# Fitting a minibinder to a redoxin domain

The chemical problem at this site is a mixed surface. A tryptophan, a tyrosine, prolines and alanines offer nonpolar contact, but among them lie loop backbone groups that need hydrogen-bond partners once water is pushed away. The target is a redoxin domain-containing protein from Paraburkholderia, and the binder is an 82-residue miniprotein.

Target sequence: MQALAPRDGKPLVINLWATWCAPCQAEMPVLASAQARYPGLNLVFVNQGERRDTVDAFIKALNLRIANSLFDPELSVAKATETTAYPTTLFYDAS

Starting binder: SEKFESTLILTVSEDEVEKVKERYEKMKEFKERMKELLGIDYEIELELTDEGGLRVKIRVVAPSEEKAKMQAASLKKYLLLQ

The binder meets the target mainly through two helices. Each candidate mutates the running best and is compared with it. All structures and effects described here are computed, not measured.

## The two binder helices

Which direction does predicted binding move with M70A/S74D? Sharply downward. In the starting binder, M70 on helix 2 lies against the target's W20, T84, A85 and Y86, while S74 touches P23 and Y86 and hydrogen-bonds to the Y86 backbone. The candidate cannot be placed reliably on the target. Lost nonpolar contact or a buried carboxylate could be responsible, but the two mutations cannot be separated.

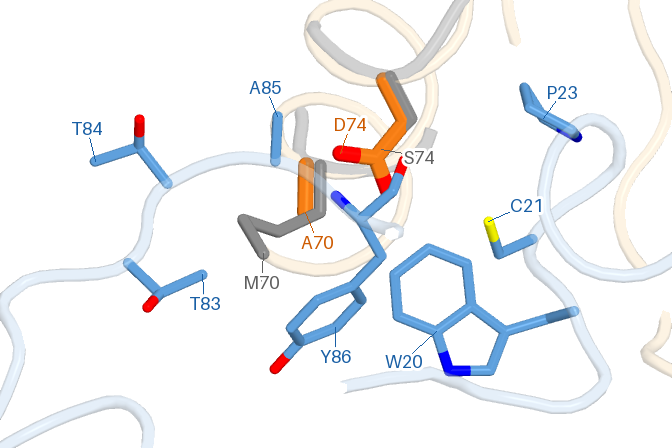
M70A/S74D laid onto the earlier pose near the target's W20, P23 and Y86, with old side chains gray, new ones orange and target residues blue. Only one of the repeated predictions is pictured each time, with dashes for its possible hydrogen bonds; the discussion ignores those that don't recur across predictions.

Hypothetically, would F30V make this binder worse at binding the target or better? Much better, by prediction. On helix 1, F30 rests against the target's Q25 and A26; valine keeps both and adds A22. The binder's K26 gains the target's A26, and its R33 and M34 gain contact with Q25, although M70 loses A85. The smaller side chain may let the helix settle closer in this design. The candidate becomes the running best.

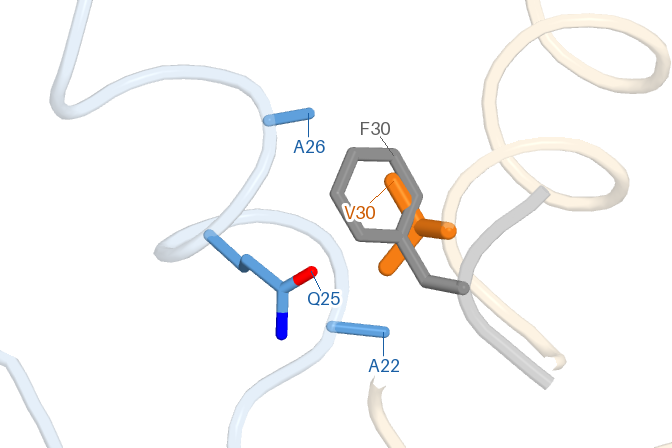
F30V beside the target's A22, Q25 and A26.

Does R33A affect how the binder binds the target? It seems to: predicted binding weakens greatly. R33 on helix 1 hydrogen-bonds to the target's Q25 and lies along Q25 and L62. With alanine, the binder adopts a different pose, in which position 33 meets the target's Y38. A long side chain here may help hold the original arrangement.

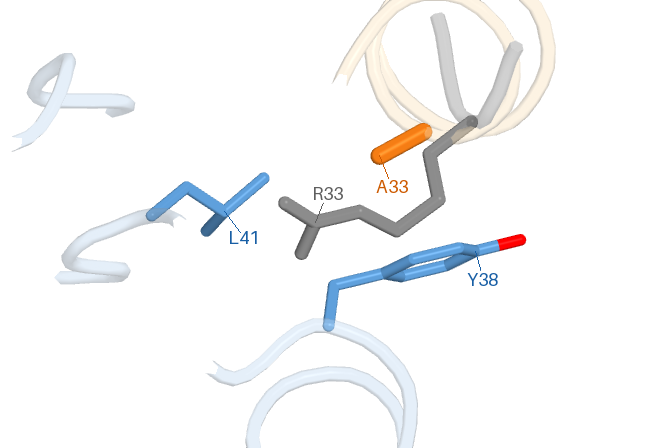
R33A near the target's Y38 and L41, with the old binder laid onto the new pose.

Which way does Q71V send predicted binding? Steeply down. Q71 on helix 2 hydrogen-bonds to the backbone of the target's W20 and A22 and touches W20, C21 and A22. Valine keeps only the W20 contact and has no polar group to offer the backbone. The binder's L37 and L38 pick up the target's F58, but L38 loses W20 and M70 loses T84 and Y86.

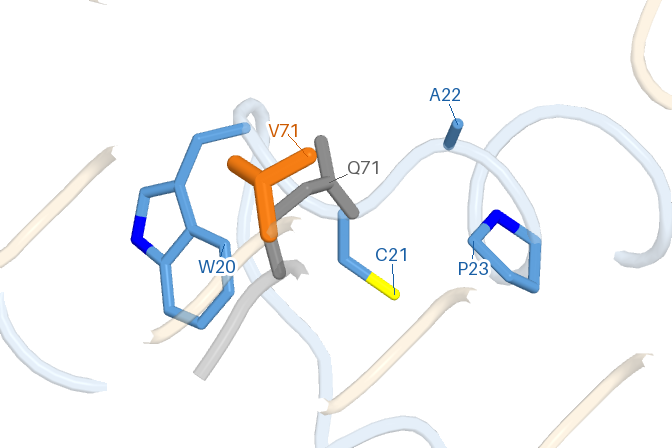
Q71V beside the target's W20, C21, A22 and P23.

Would R33K make the binder worse or better? Neither, as modelled. Lysine gives up arginine's hydrogen bond to the target's Q25 but still lies along Q25 and L62. Set beside the alanine result, this suggests that length, and perhaps positive charge, matters more than that bond. The running best keeps R33.

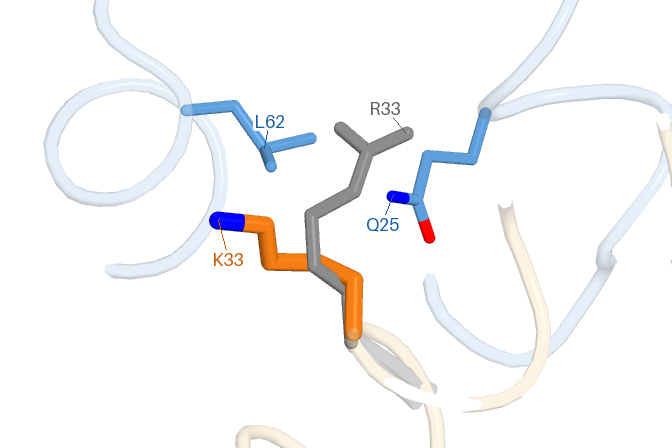
R33K beside the target's Q25 and L62.

## Around the target's tryptophan

Does M34V/E66Y have an effect on binding? It seems to: predicted binding improves. On helix 1, M34 touches the target's W20, C21, A22 and Q25, whereas valine touches only A22. On helix 2, E66 merely grazes the target's L75, whereas tyrosine lies against W20 and L75 and hydrogen-bonds to Y86. An aromatic ring plausibly suits this nonpolar patch, though neither mutation can take the credit alone. Both pass into the running best.

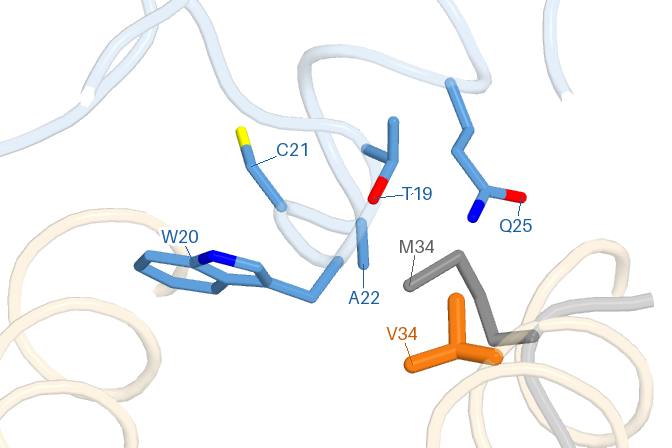
M34V, one mutation of the pair, near the target's W20, C21, A22 and Q25.

Where does predicted binding go with M70Y/Q71H? Far downward. These helix 2 neighbors normally cover the target's W20 and T84 to Y86 and hydrogen-bond to the backbone at W20 and A22. With rings at both positions, no dependable complex emerges. Histidine may be unable to reproduce glutamine's bonds, but the pair does not reveal which mutation does the harm.

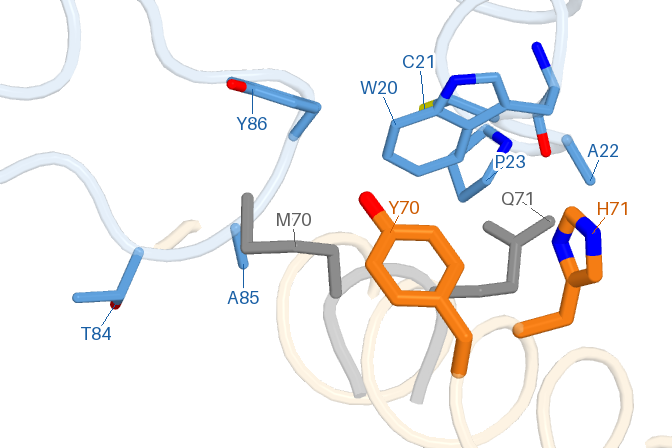
M70Y/Q71H near the target's W20 to P23 and T84 to Y86.

Would M70Y/Y78F leave the binder worse off or better? Much worse, in the prediction. Besides enlarging position 70, this removes the hydroxyl from Y78, which sits farther along helix 2 against the target's P23 and E27. The binder's placement is again uncertain, so there are no new contacts to explain the drop.

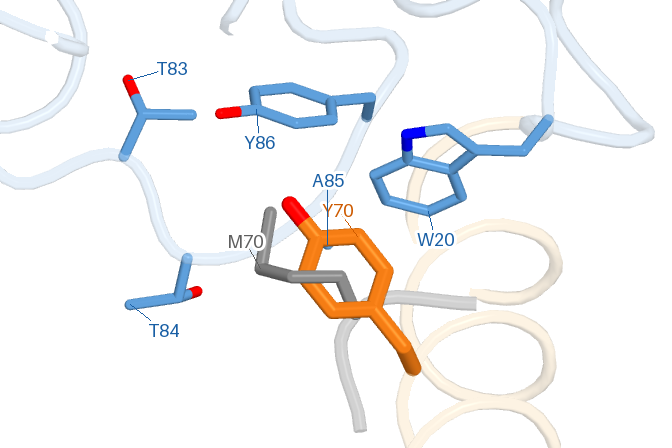
M70Y, one mutation of the pair, near the target's W20, T84, A85 and Y86.

Does L38F change how the binder binds? It appears to: computed binding strengthens. L38 on helix 1 touches the target's T19 and W20. Phenylalanine keeps both and extends to F58, probably because its broad ring can span the two aromatic side chains. The binder's K77 also gains a hydrogen bond to the target's T88. F38 is carried forward in the running best.

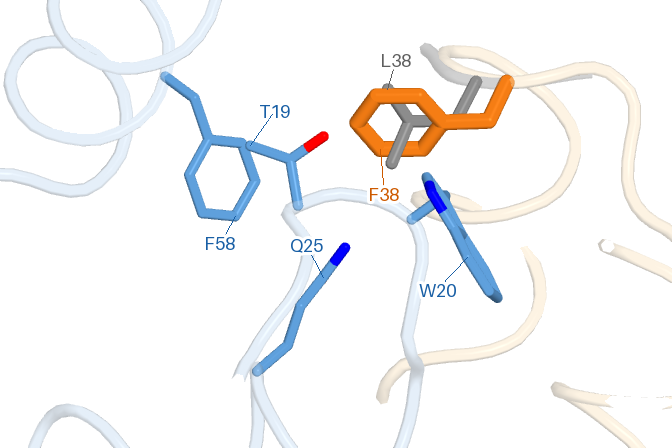
L38F beside the target's T19, W20 and F58.

## The middle of helix 2

Which direction does predicted binding take with Q71A? Downward. Alanine only brushes the target's W20, giving up glutamine's backbone bonds to W20 and A22 and its contact with C21. The likely cost is a stretch of target backbone left without a polar partner.

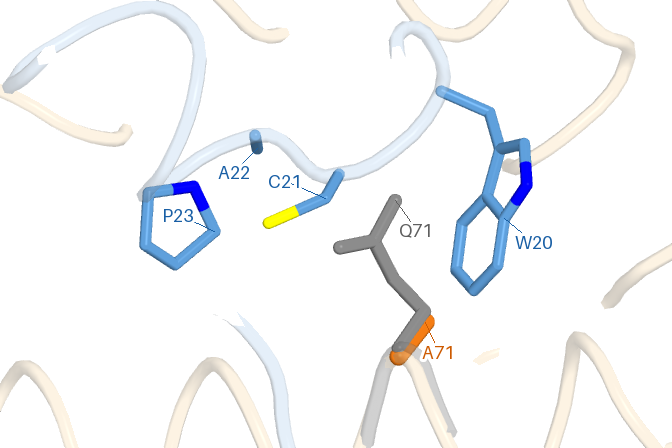
Q71A beside the target's W20, C21 and A22.

Hypothetically, would Q71K be worse for binding or better? Far worse, by prediction, and the binder finds no well-defined position. Glutamine's neutral amide can both donate and accept hydrogen bonds at the target's W20 to A22 backbone. Lysine is longer, charged and only a donor, so it may fit this spot poorly.

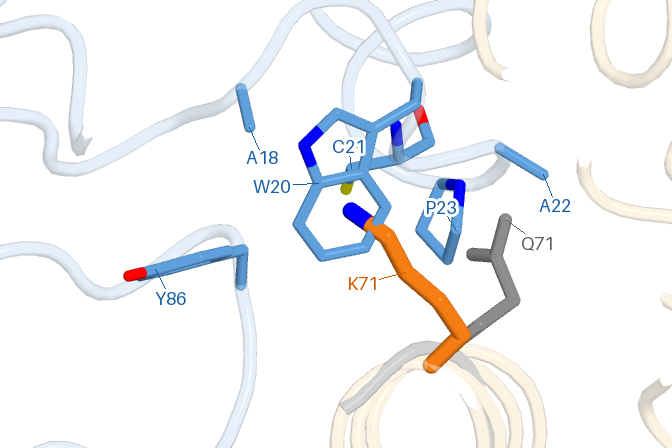
Q71K laid onto the earlier pose near the target's W20, C21, A22 and Y86.

Does M70Y alone affect binding? It doesn't appear to in the prediction. Tyrosine keeps methionine's contacts with the target's W20, T84 and Y86, exchanges A85 for T83, and hydrogen-bonds to the T83 backbone. The ring can therefore be accommodated here. That does not settle the blame for the earlier M70Y pairs, which were built before F38 was present. M70 stays.

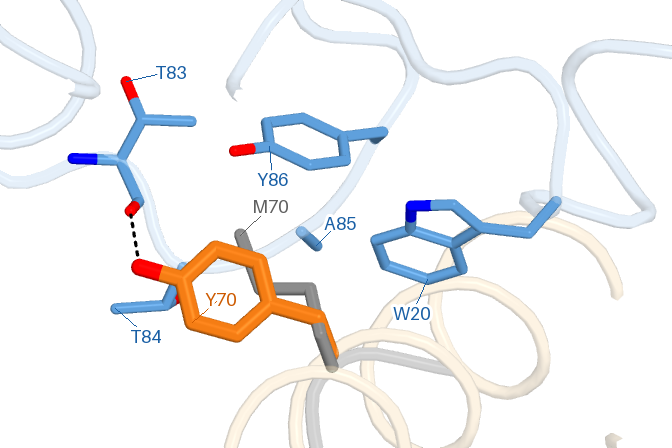
M70Y beside the target's W20, T83, T84 and Y86.

## Facing the target's A22 to E27

How does predicted binding move with M27L/V30F? It stays about flat. On helix 1, leucine keeps methionine's contacts with the target's A22 and P23, while the restored F30 trades A22 for Q25 and A26. This is surprising after the large gain from F30V, and the contacts do not explain it. Positions 27, 34, 38 and 66 have all changed since, so valine's advantage may depend on its surroundings. Neither mutation is kept.

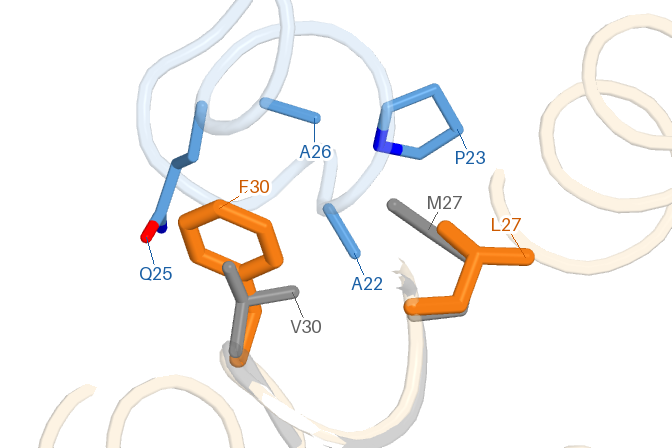
M27L/V30F beside the target's A22, P23, Q25 and A26.

Would Y42D make for a worse binder or a better one? A much worse one, as modelled. Y42, on the binder's second strand, rests against the target's A22, which aspartate hardly reaches. Helix 1 contacts shift too: K26 loses the target's A26, M27 loses P23, and V30 moves from A22 to Q25 and A26. The ring may both cover A22 and brace the helix, jobs that a short, charged side chain would do poorly.

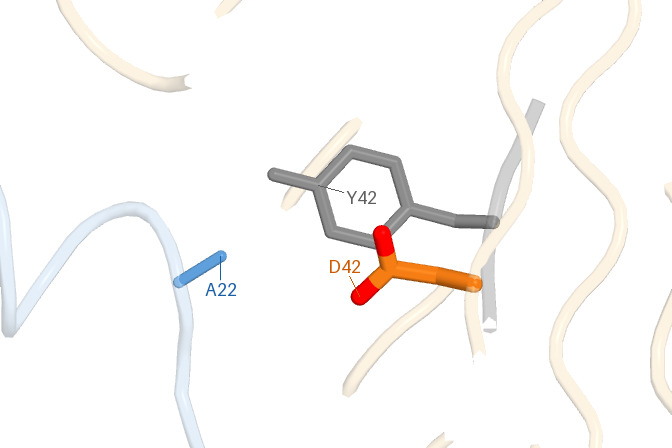
Y42D beside the target's A22.

Does R23Q/Y78F alter binding? Not appreciably, by prediction. The binder's R23 on helix 1 has only marginal contact with the target's E27, and glutamine has no consistent contact at all. F78 lies against the target's P23 and E27 just as tyrosine does. The arginine's charge and the tyrosine's hydroxyl both seem dispensable in this design, and the running best is unchanged.

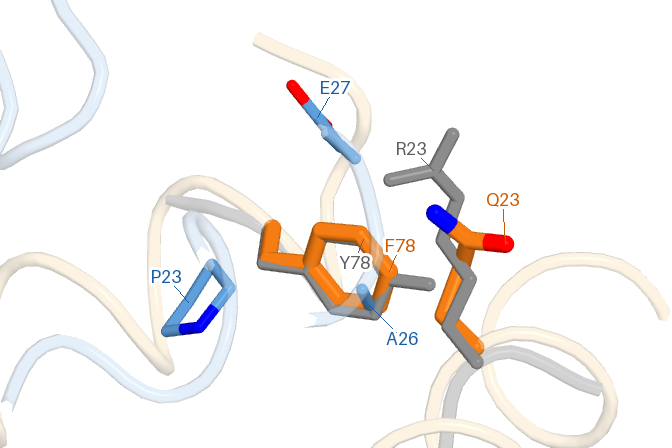
R23Q/Y78F near the target's P23, A26 and E27.

## Helix 2 and the target's loops

Which way does predicted binding shift with M70N? Nowhere; it holds about level. Asparagine keeps contact with the target's W20 and Y86 and replaces methionine's contacts at T84 and A85 with a hydrogen bond to the T84 backbone. As with tyrosine, a polar bond may offset lost nonpolar contact. The running best retains methionine.

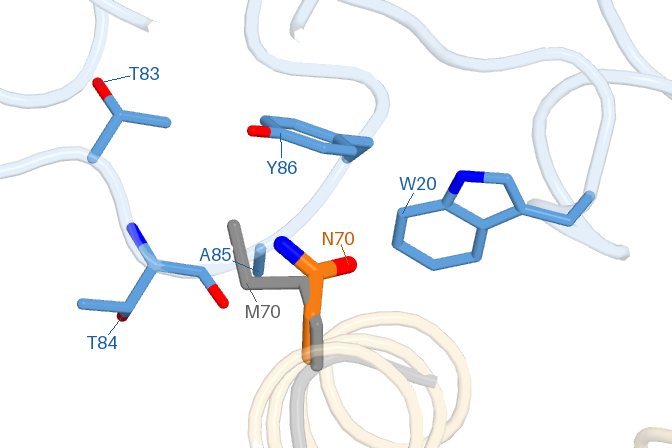
M70N beside the target's W20, T84, A85 and Y86.

Would Q71N make binding worse or better? Worse, the prediction says. Asparagine still hydrogen-bonds to the backbone of the target's W20 and A22, but it no longer nestles against W20 and C21. The binder's V30 also loses the target's A22, and Y66 loses L75. The bonds alone are apparently not enough: glutamine's extra methylene may let them form without straining the fit nearby.

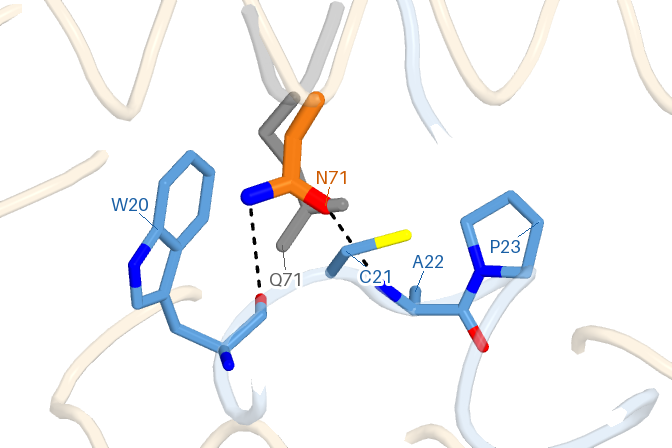
Q71N beside the target's W20, C21 and A22.

Does Y66F affect how the binder binds? It doesn't seem to, as computed. Phenylalanine stays against the target's W20 but loses tyrosine's contact with L75 and its hydrogen bond to Y86. This suggests that whatever position 66 contributes comes mostly from the ring meeting W20. Y66 remains.

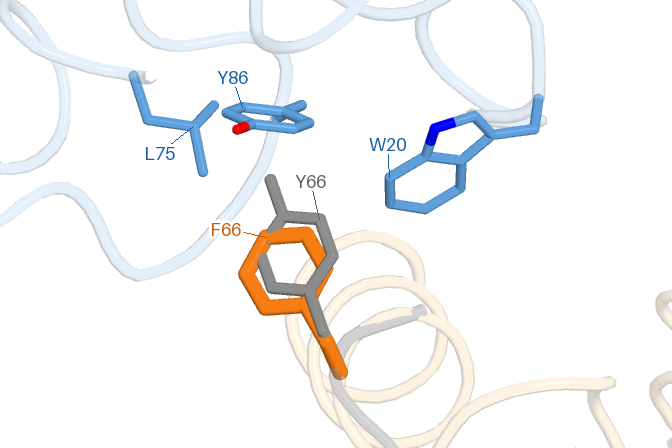
Y66F near the target's W20, L75 and Y86.

## The whole interface

The best design overall carries F30V/M34V/L38F/E66Y. It has a confidently modelled interface and is predicted to bind much better than the starting binder.

Final binder: SEKFESTLILTVSEDEVEKVKERYEKMKEVKERVKELFGIDYEIELELTDEGGLRVKIRVVAPSEYKAKMQAASLKKYLLLQ

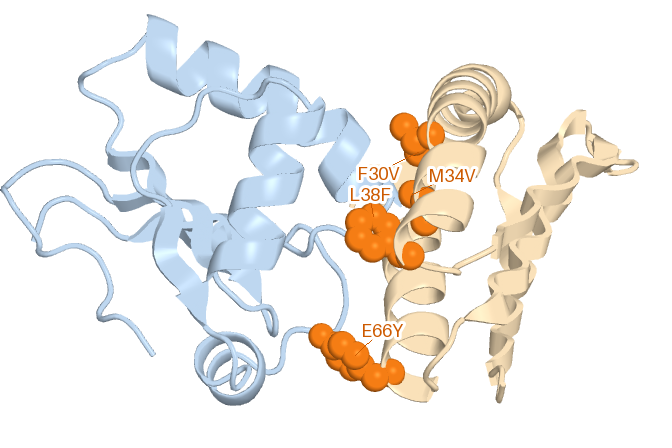
The final complex, with the target pale blue, the binder pale orange and side chains that differ from the start as orange spheres.

The predictions favor a binder that surrounds the target's W20 with nonpolar surface while satisfying the backbone beside it. At binder position 71 they favor glutamine, whose length and amide no tested replacement matches. They favor phenylalanine at 38, bridging the target's W20 and F58, and an aromatic ring at 66, introduced together with valine at 34.

Facing the target's A22 and Q25, the predictions favor keeping tyrosine at binder position 42 and a long, basic side chain at 33. Valine at 30 helps greatly in the starting design, though its advantage is less clear later. Position 70 accepts methionine, tyrosine or asparagine in the final design, and 78 appears to take either tyrosine or phenylalanine. The binder's S74 and K77 bond to the target's backbone at Y86 and P87, but neither is tested alone.

The predictions argue against replacing Q71, cutting position 33 back to alanine, putting aspartate at 42, or combining M70A with S74D. They also counsel caution with paired mutations on helix 2, where a change tolerated in one design can be part of a large loss in another.